User: The target is a WYL domain-containing protein from Coriobacteriales.

Target sequence: MRGLVAEEVECRRPWRFEIEFDEGKAAPHGTTADELYDRVGAFVEPYGNVRVARGTWQVCEGADEFRAQPVALARLVRERWVMQSVRAITYCEDGVEGDYLDVVRRVSPRLICD

Starting nanobody, numbered sequentially: QVQLQESGGGLVEAGGSLRLSCLGSGLTPDYVLMGWFRQAPGKEREFVASINLNIGSTNYADSVKGRFTISRDNAKNTVYLQMSSLKPEDTAVYYCAGVDSDDSSVWGQGTQVTVSS

Computed backbone of the complex, before any changes:
Amino acid sequence: MRGLVAEEVECRRPWRFEIEFDEGKAAPHGTTADELYDRVGAFVEPYGNVRVARGTWQVCEGADEFRAQPVALARLVRERWVMQSVRAITYCEDGVEGDYLDVVRRVSPRLICD
Amino acid sequence: QVQLQESGGGLVEAGGSLRLSCLGSGLTPDYVLMGWFRQAPGKEREFVASINLNIGSTNYADSVKGRFTISRDNAKNTVYLQMSSLKPEDTAVYYCAGVDSDDSSVWGQGTQVTVSS
């Protein structure tokens, strides 16, 4: 499966995000960072994202680019299992990059877990 | 309930400019994207431009890059489409759309843009 996906040249776009989980925050909830990364994958890949590293996803070429990353990020931060254990979320969208948790603090601060 | 109201359409000569507005009412913080689509007679609705309401990044169809600019007024729940260097092939009904964090869409009724040669 990975070979076929790689041959489709999925995700040569600069649009991507990286999420980092804190093992110390994950453990009290009965999970590991690896389980959380797998769960993120299951959550965002249906929108046209592909995993390119342990905590990094990119938008695939030919995906619905105006939805793939923007909707995935906005949806992820509404999930308590994400926000309870997240350390950082960084994004790159066509030359705009930054810290997505800062975006959440400005737009939807009630979602922040400390 | 979310409602979108487009305005600013009309008749314009080729090479001209027009500014479309989309006023959103009932928008909540969980809306992620707003954008413009268009449908010409006999064609499928096609993407024109979008703006990420959280980050501010923009996206454009290749056919309008360099000619159209999407922007927003954060204080007024309004998204704009500035159209310049208009061509007869830009003639269409232009629809405003919004997408929330559950990937649910809302659409306006559309506004007609007609570009005469």
């Amino acid at each position: 499966m990975r070979g076929l996906v790689a041959e489709e040249v999925e995700c040569r776009r600069p649009w991507r995000f990286e999420i980092e989980f804190d093992e110390g925050k994950a453990a009290p909830h009965g999970t590991t960072a690896d389980e959380l990364y797998d769960r993120v994958g299951a959550f965002v890949e249906p929108y046209g994202n592909v995993r390119v590293a342990r905590g990094t996803w990119q938008v695939c070429e030919g995906a619905d680019e105006f939805r793939a990353q923007p909707v995935a990020l906005a949806r992820l931060v509404r999930e308590r299992w994400v926000m309870q254990s997240v350390r950082a979320i960084t994004y790159c969208e066509d030359g705009v990059e930054g810290d997505y948790l800062d975006v959440v603090r400005r737009v939807s601060p009630r979602l922040i877990c400390d | 309930q979310v409602q979108l109201q487009e305005s600013g359409g009309g008749l314009v000569e080729a090479g001209g400019s027009l500014r479309l507005s989309c006023l959103g009412s009932g928008l909540t913080p969980d809306y992620v994207l707003m954008g413009w689509f268009r449908q010409a007679p006999g064609k499928e609705r096609e993407f024109v431009a979008s703006i990420n309401l959280n980050i501010g990044s923009t996206n454009y169809a290749d056919s309008v890059k360099g000619r159209f600019t999407i922007s927003r007024d954060n204080a007024k729940n309004t998204v704009y489409l500035q159209m310049s260097s208009l061509k007869p092939e830009d003639t269409a009904v232009y629809y405003c759309a919004g997408v929330d964090s559950d990937d649910s869409s809302v659409w306006g009724q559309g506004t007609q843009v007609t570009v005469s040669s």

Model: All structures and binding effects here come from computation, not measurement.

User: What does S101H do in the binder's CDR3?

Model: Predicted binding is much weaker, so Ser101 stays. Serine rests against the target's helical Ala74, whereas histidine meets Arg78 instead. Binder Leu33 and Ser105 also lose touch with target Arg67, suggesting that the bulky ring displaces the surrounding interface.

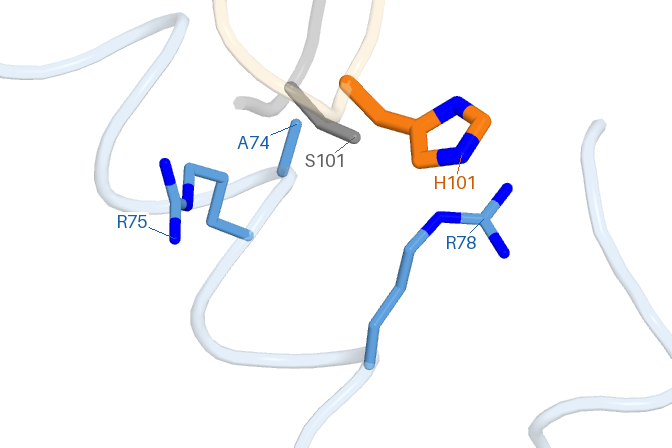
S101H near target Ala74, Arg75 and Arg78, with the old side chain gray, the new one orange and target residues blue. In every panel, a dashed line is a polar contact in that particular model; the description keeps to bonds found in a majority of the models.

User: What about N54W in CDR2?

Model: Computed binding goes up, making this mutant the best design so far. Asparagine hydrogen-bonds to target Tyr100. Tryptophan instead lies against Ala74, Tyr100, Val103 and Val107, keeping the backbone hydrogen bond to Arg106. Covering this hydrophobic, helical patch probably outweighs the contacts CDR3 loses with target Arg67 and Arg75.

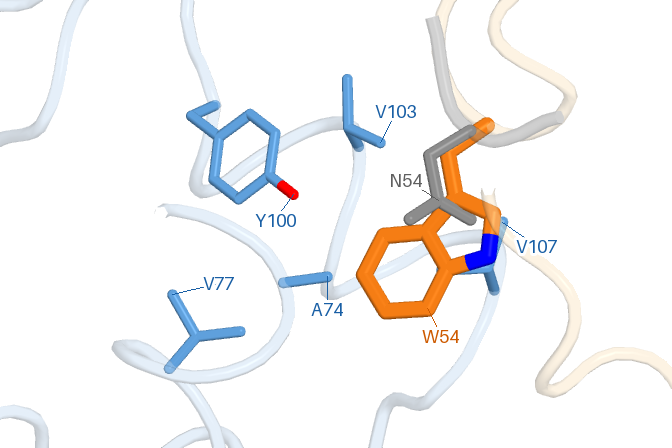
N54W among target Ala74, Tyr100, Val103 and Val107.

User: With Trp54 in place, how does D103N in CDR3 fare?

Model: Predicted binding is essentially unchanged, and Asp103 is retained. Asparagine trades the salt bridge with target Arg67 for a hydrogen bond, and loses the Tyr47 hydrogen bond and Arg75 contact. Binder Ser105 regains its bond to Arg67, perhaps compensating.

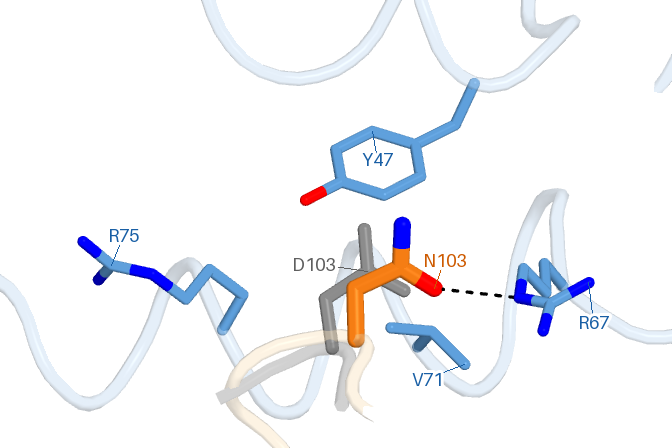
D103N beside target Tyr47, Arg67, Val71 and Arg75.

User: And I55M in CDR2?

Model: The modelled interaction gets weaker, so the edit is dropped. Isoleucine nestles against target Tyr91 and Tyr100, and methionine reaches Glu93 and Val103 as well. Extra reach evidently isn't enough: a flexible chain may cost more to hold still than a compact, branched one.

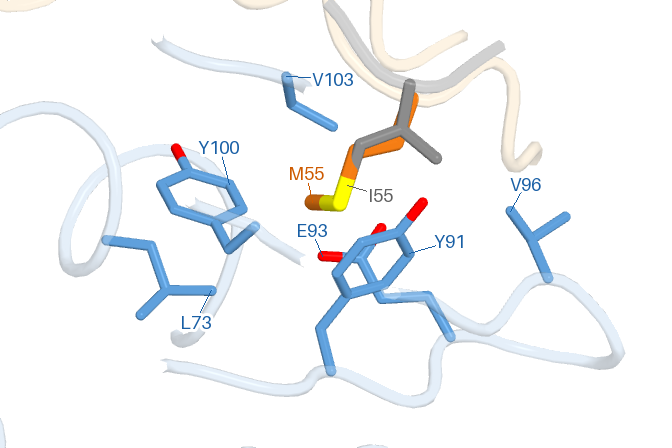
I55M with target Tyr91, Glu93, Tyr100 and Val103.

User: What happens with L33A+I55F, in CDR1 and CDR2?

Model: Predicted binding is reduced, and neither edit is kept. Ala33 still touches target Phe66 and Pro70, as leucine does. Phe55 adds contacts with target Glu93 and Val103, but binder Asn52 loses its hydrogen bond to Glu93. The ring may crowd that spot, though either edit could be responsible.

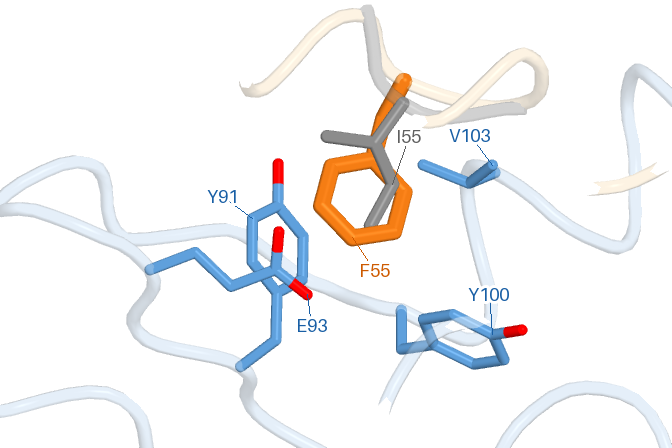
I55F with target Tyr91, Glu93, Tyr100 and Val103.

User: How about S57A in CDR2?

Model: Computed binding holds about level, and Ser57 remains. Alanine gives up the hydrogen bond to target Glu93 and simply leans on Glu93 and Val96. That bond therefore seems dispensable, perhaps because binder Asn52 also engages the glutamate.

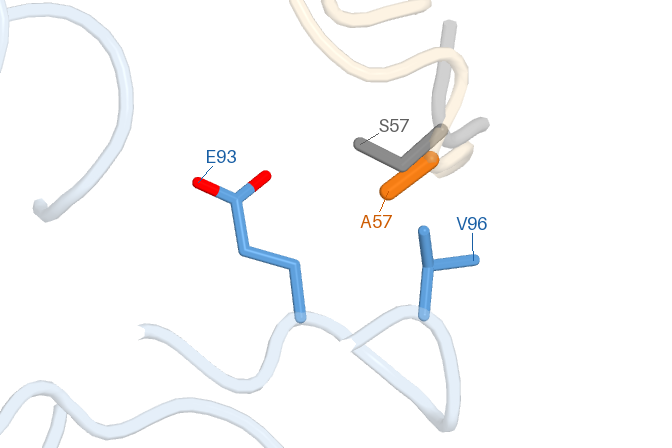
S57A next to target Glu93 and Val96.

User: What comes of I55K+D102E, in CDR2 and CDR3?

Model: Computed binding goes down sharply, and both are discarded. Lys55 forms a salt bridge with target Glu93, but binder Asn52 and Ser57 lose their hydrogen bonds to it. Glu102 forfeits aspartate's salt bridge with target Arg78 and only grazes Arg75. The new charge pair apparently cannot offset these losses.

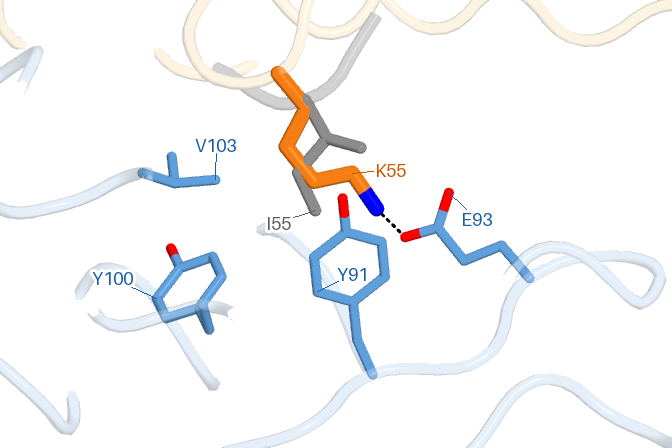
I55K with target Tyr91, Glu93, Tyr100 and Val103.

User: And S57P+S101A?

Model: Predicted binding is weaker, so both serines stay. Pro57 touches target Glu93 and Val96 without serine's hydrogen bond. Ala101 keeps target Ala74 but loses the hydrogen bond Ser101 makes to Arg78 in the best design so far. Since alanine is tolerated at 57, proline's rigidity or the lost Arg78 bond could be the cause.

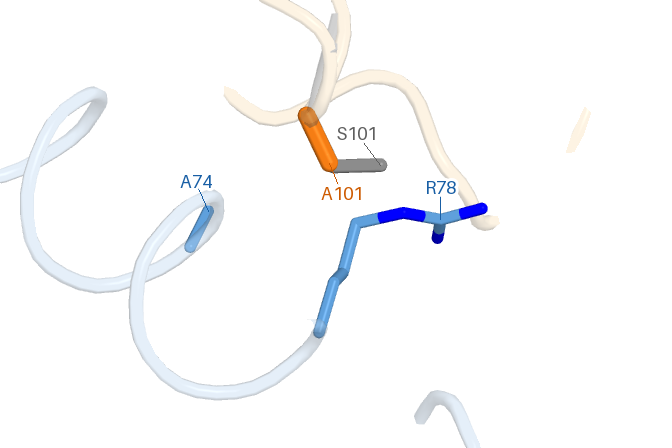
S101A beside target Ala74 and Arg78.

User: What does M34Q+I55V give?

Model: The modelled interaction stays about the same, and the pair is not adopted. In CDR1, glutamine only brushes target Phe66, like methionine. Val55 preserves the contacts with target Tyr91 and Tyr100 and adds Val103, so a smaller branched residue appears to fit.

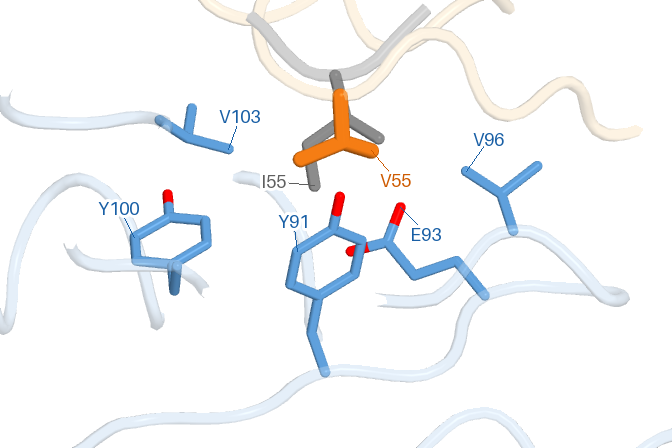
I55V with target Tyr91, Tyr100 and Val103.

User: What about L33Y+I55E?

Model: Predicted binding is greatly reduced, and neither edit survives. Tyr33 holds target Phe66 but loses Pro70. Glu55 puts a negative charge close to target Glu93, while binder Asn52 loses its bond to Glu93 and Trp54 leaves target Tyr100. Repulsion is plausible, although the tyrosine may contribute.

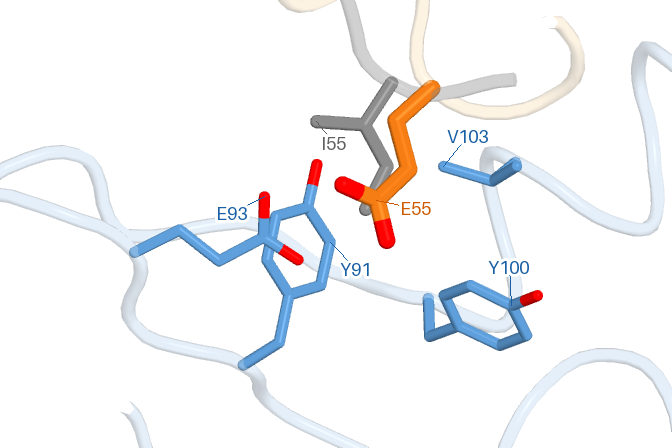
I55E with target Tyr91, Glu93, Tyr100 and Val103.

User: How does S57L+S101E turn out?

Model: Computed binding goes down, so the best design so far stands. Leu57 exchanges its hydrogen bond for contacts with target Trp15, Glu93 and Val96, and Glu101 gains a salt bridge with target Arg78. However, binder Phe37 loses target Phe66, and binder Asp103 loses its packing against Tyr47. The larger side chains may shift the fit.

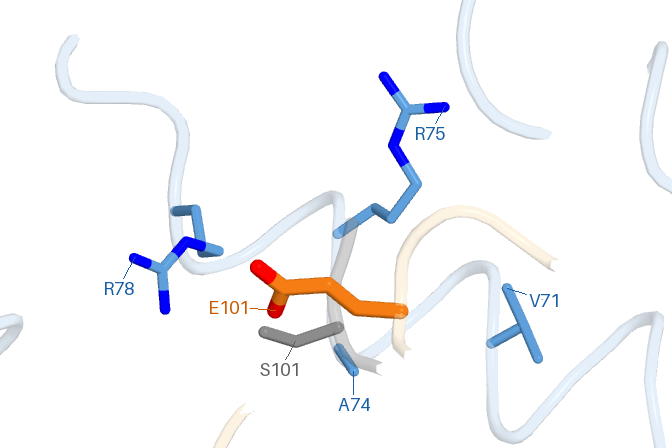
S101E near target Ala74, Arg75 and Arg78.

User: And L33N+I55V?

Model: Predicted binding is improved, and this mutant becomes the best design so far. Asn33 keeps leucine's contacts with target Phe66 and Pro70 while adding a hydrogen bond to the Phe66 backbone. Val55 again adds target Val103, and binder Asn59 bonds to the backbone of target Glu65. Anchoring that target loop may explain the gain, but neither edit is tested alone.

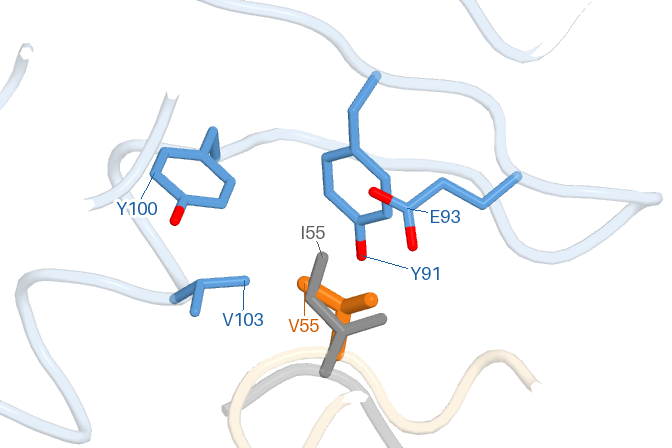
I55V among target Tyr91, Glu93, Tyr100 and Val103.

User: Building on that, what does S101D do?

Model: Predicted binding is virtually unchanged, so Ser101 is kept. Aspartate still touches target Ala74 and turns the hydrogen bond with Arg78 into a salt bridge. Binder Asp102 already pairs with that arginine, so more charge may add little.

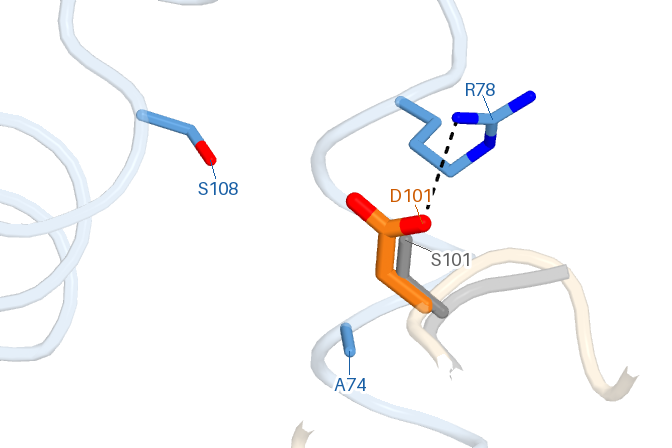
S101D beside target Ala74 and Arg78.

User: What about W54F+G98K, in CDR2 and CDR3?

Model: The modelled interaction gets far weaker, and both edits are rejected. Trp54 spans the target's hydrophobic patch, while Gly98 just skims target Phe66. The mutant cannot be placed reliably, so its contacts offer no explanation. Phenylalanine might cover too little, or lysine might not fit where glycine does.

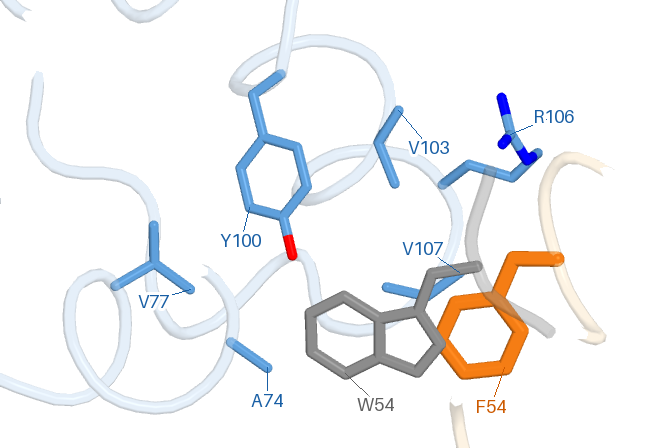
W54F laid onto the earlier design's pose, near target Ala74, Tyr100, Val103 and Val107.

User: How does S50G+N52G fare in CDR2?

Model: Predicted binding is weaker, so neither carries forward. Ser50's contact with target Phe66 fades, and Asn52's hydrogen bond to target Glu93 disappears. Binder Phe37 also loses Phe66. Glycines remove side chains and probably loosen the loop, but their individual effects cannot be separated.

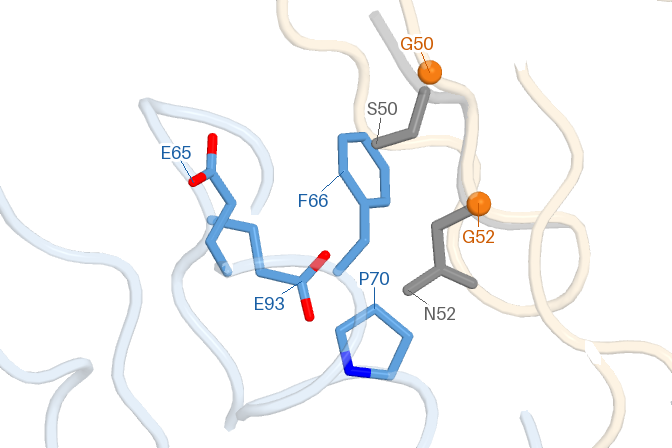
S50G+N52G near target Glu65, Phe66, Pro70 and Glu93.

User: And M34L in CDR1?

Model: Computed binding hardly moves, and Met34 stays. Both side chains make only glancing contact with target Phe66, suggesting this position contributes little directly.

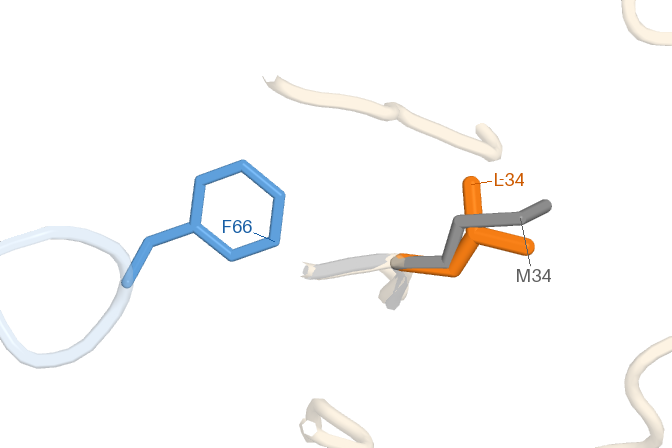
M34L near target Phe66.

User: Which design is best overall, and what does this target want?

Model: The best carries L33N+N54W+I55V, with much stronger predicted binding than the start and a confidently modelled interface.

Final sequence: QVQLQESGGGLVEAGGSLRLSCLGSGLTPDYVNMGWFRQAPGKEREFVASINLWVGSTNYADSVKGRFTISRDNAKNTVYLQMSSLKPEDTAVYYCAGVDSDDSSVWGQGTQVTVSS

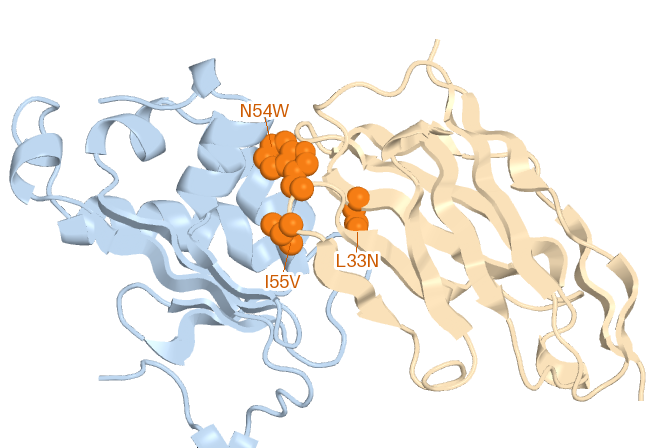
The final complex, with the target pale blue, the binder pale orange and changed side chains as orange spheres.

The predictions favor tryptophan at binder position 54, covering target Ala74, Tyr100, Val103 and Val107, beside a compact, branched residue at 55 against Tyr91 and Tyr100. They favor surrounding target Phe66 with binder Phe37, Phe47 and Ser50, with Asn33 bonding to its backbone and Asn52 engaging target Glu93.

In CDR3, a short polar residue at 101 and aspartate at 102 suit target Arg78, while aspartate or asparagine at 103 suits Arg67. Position 34 seems permissive, and 57 accepts serine or alanine.

The predictions argue against histidine at 101 and methionine at 55. Less certainly, because they come from paired edits, they disfavor aromatic or charged residues at 55, glycines at 50 and 52, and lysine at 98. Added contacts or salt bridges alone do not ensure stronger predicted binding.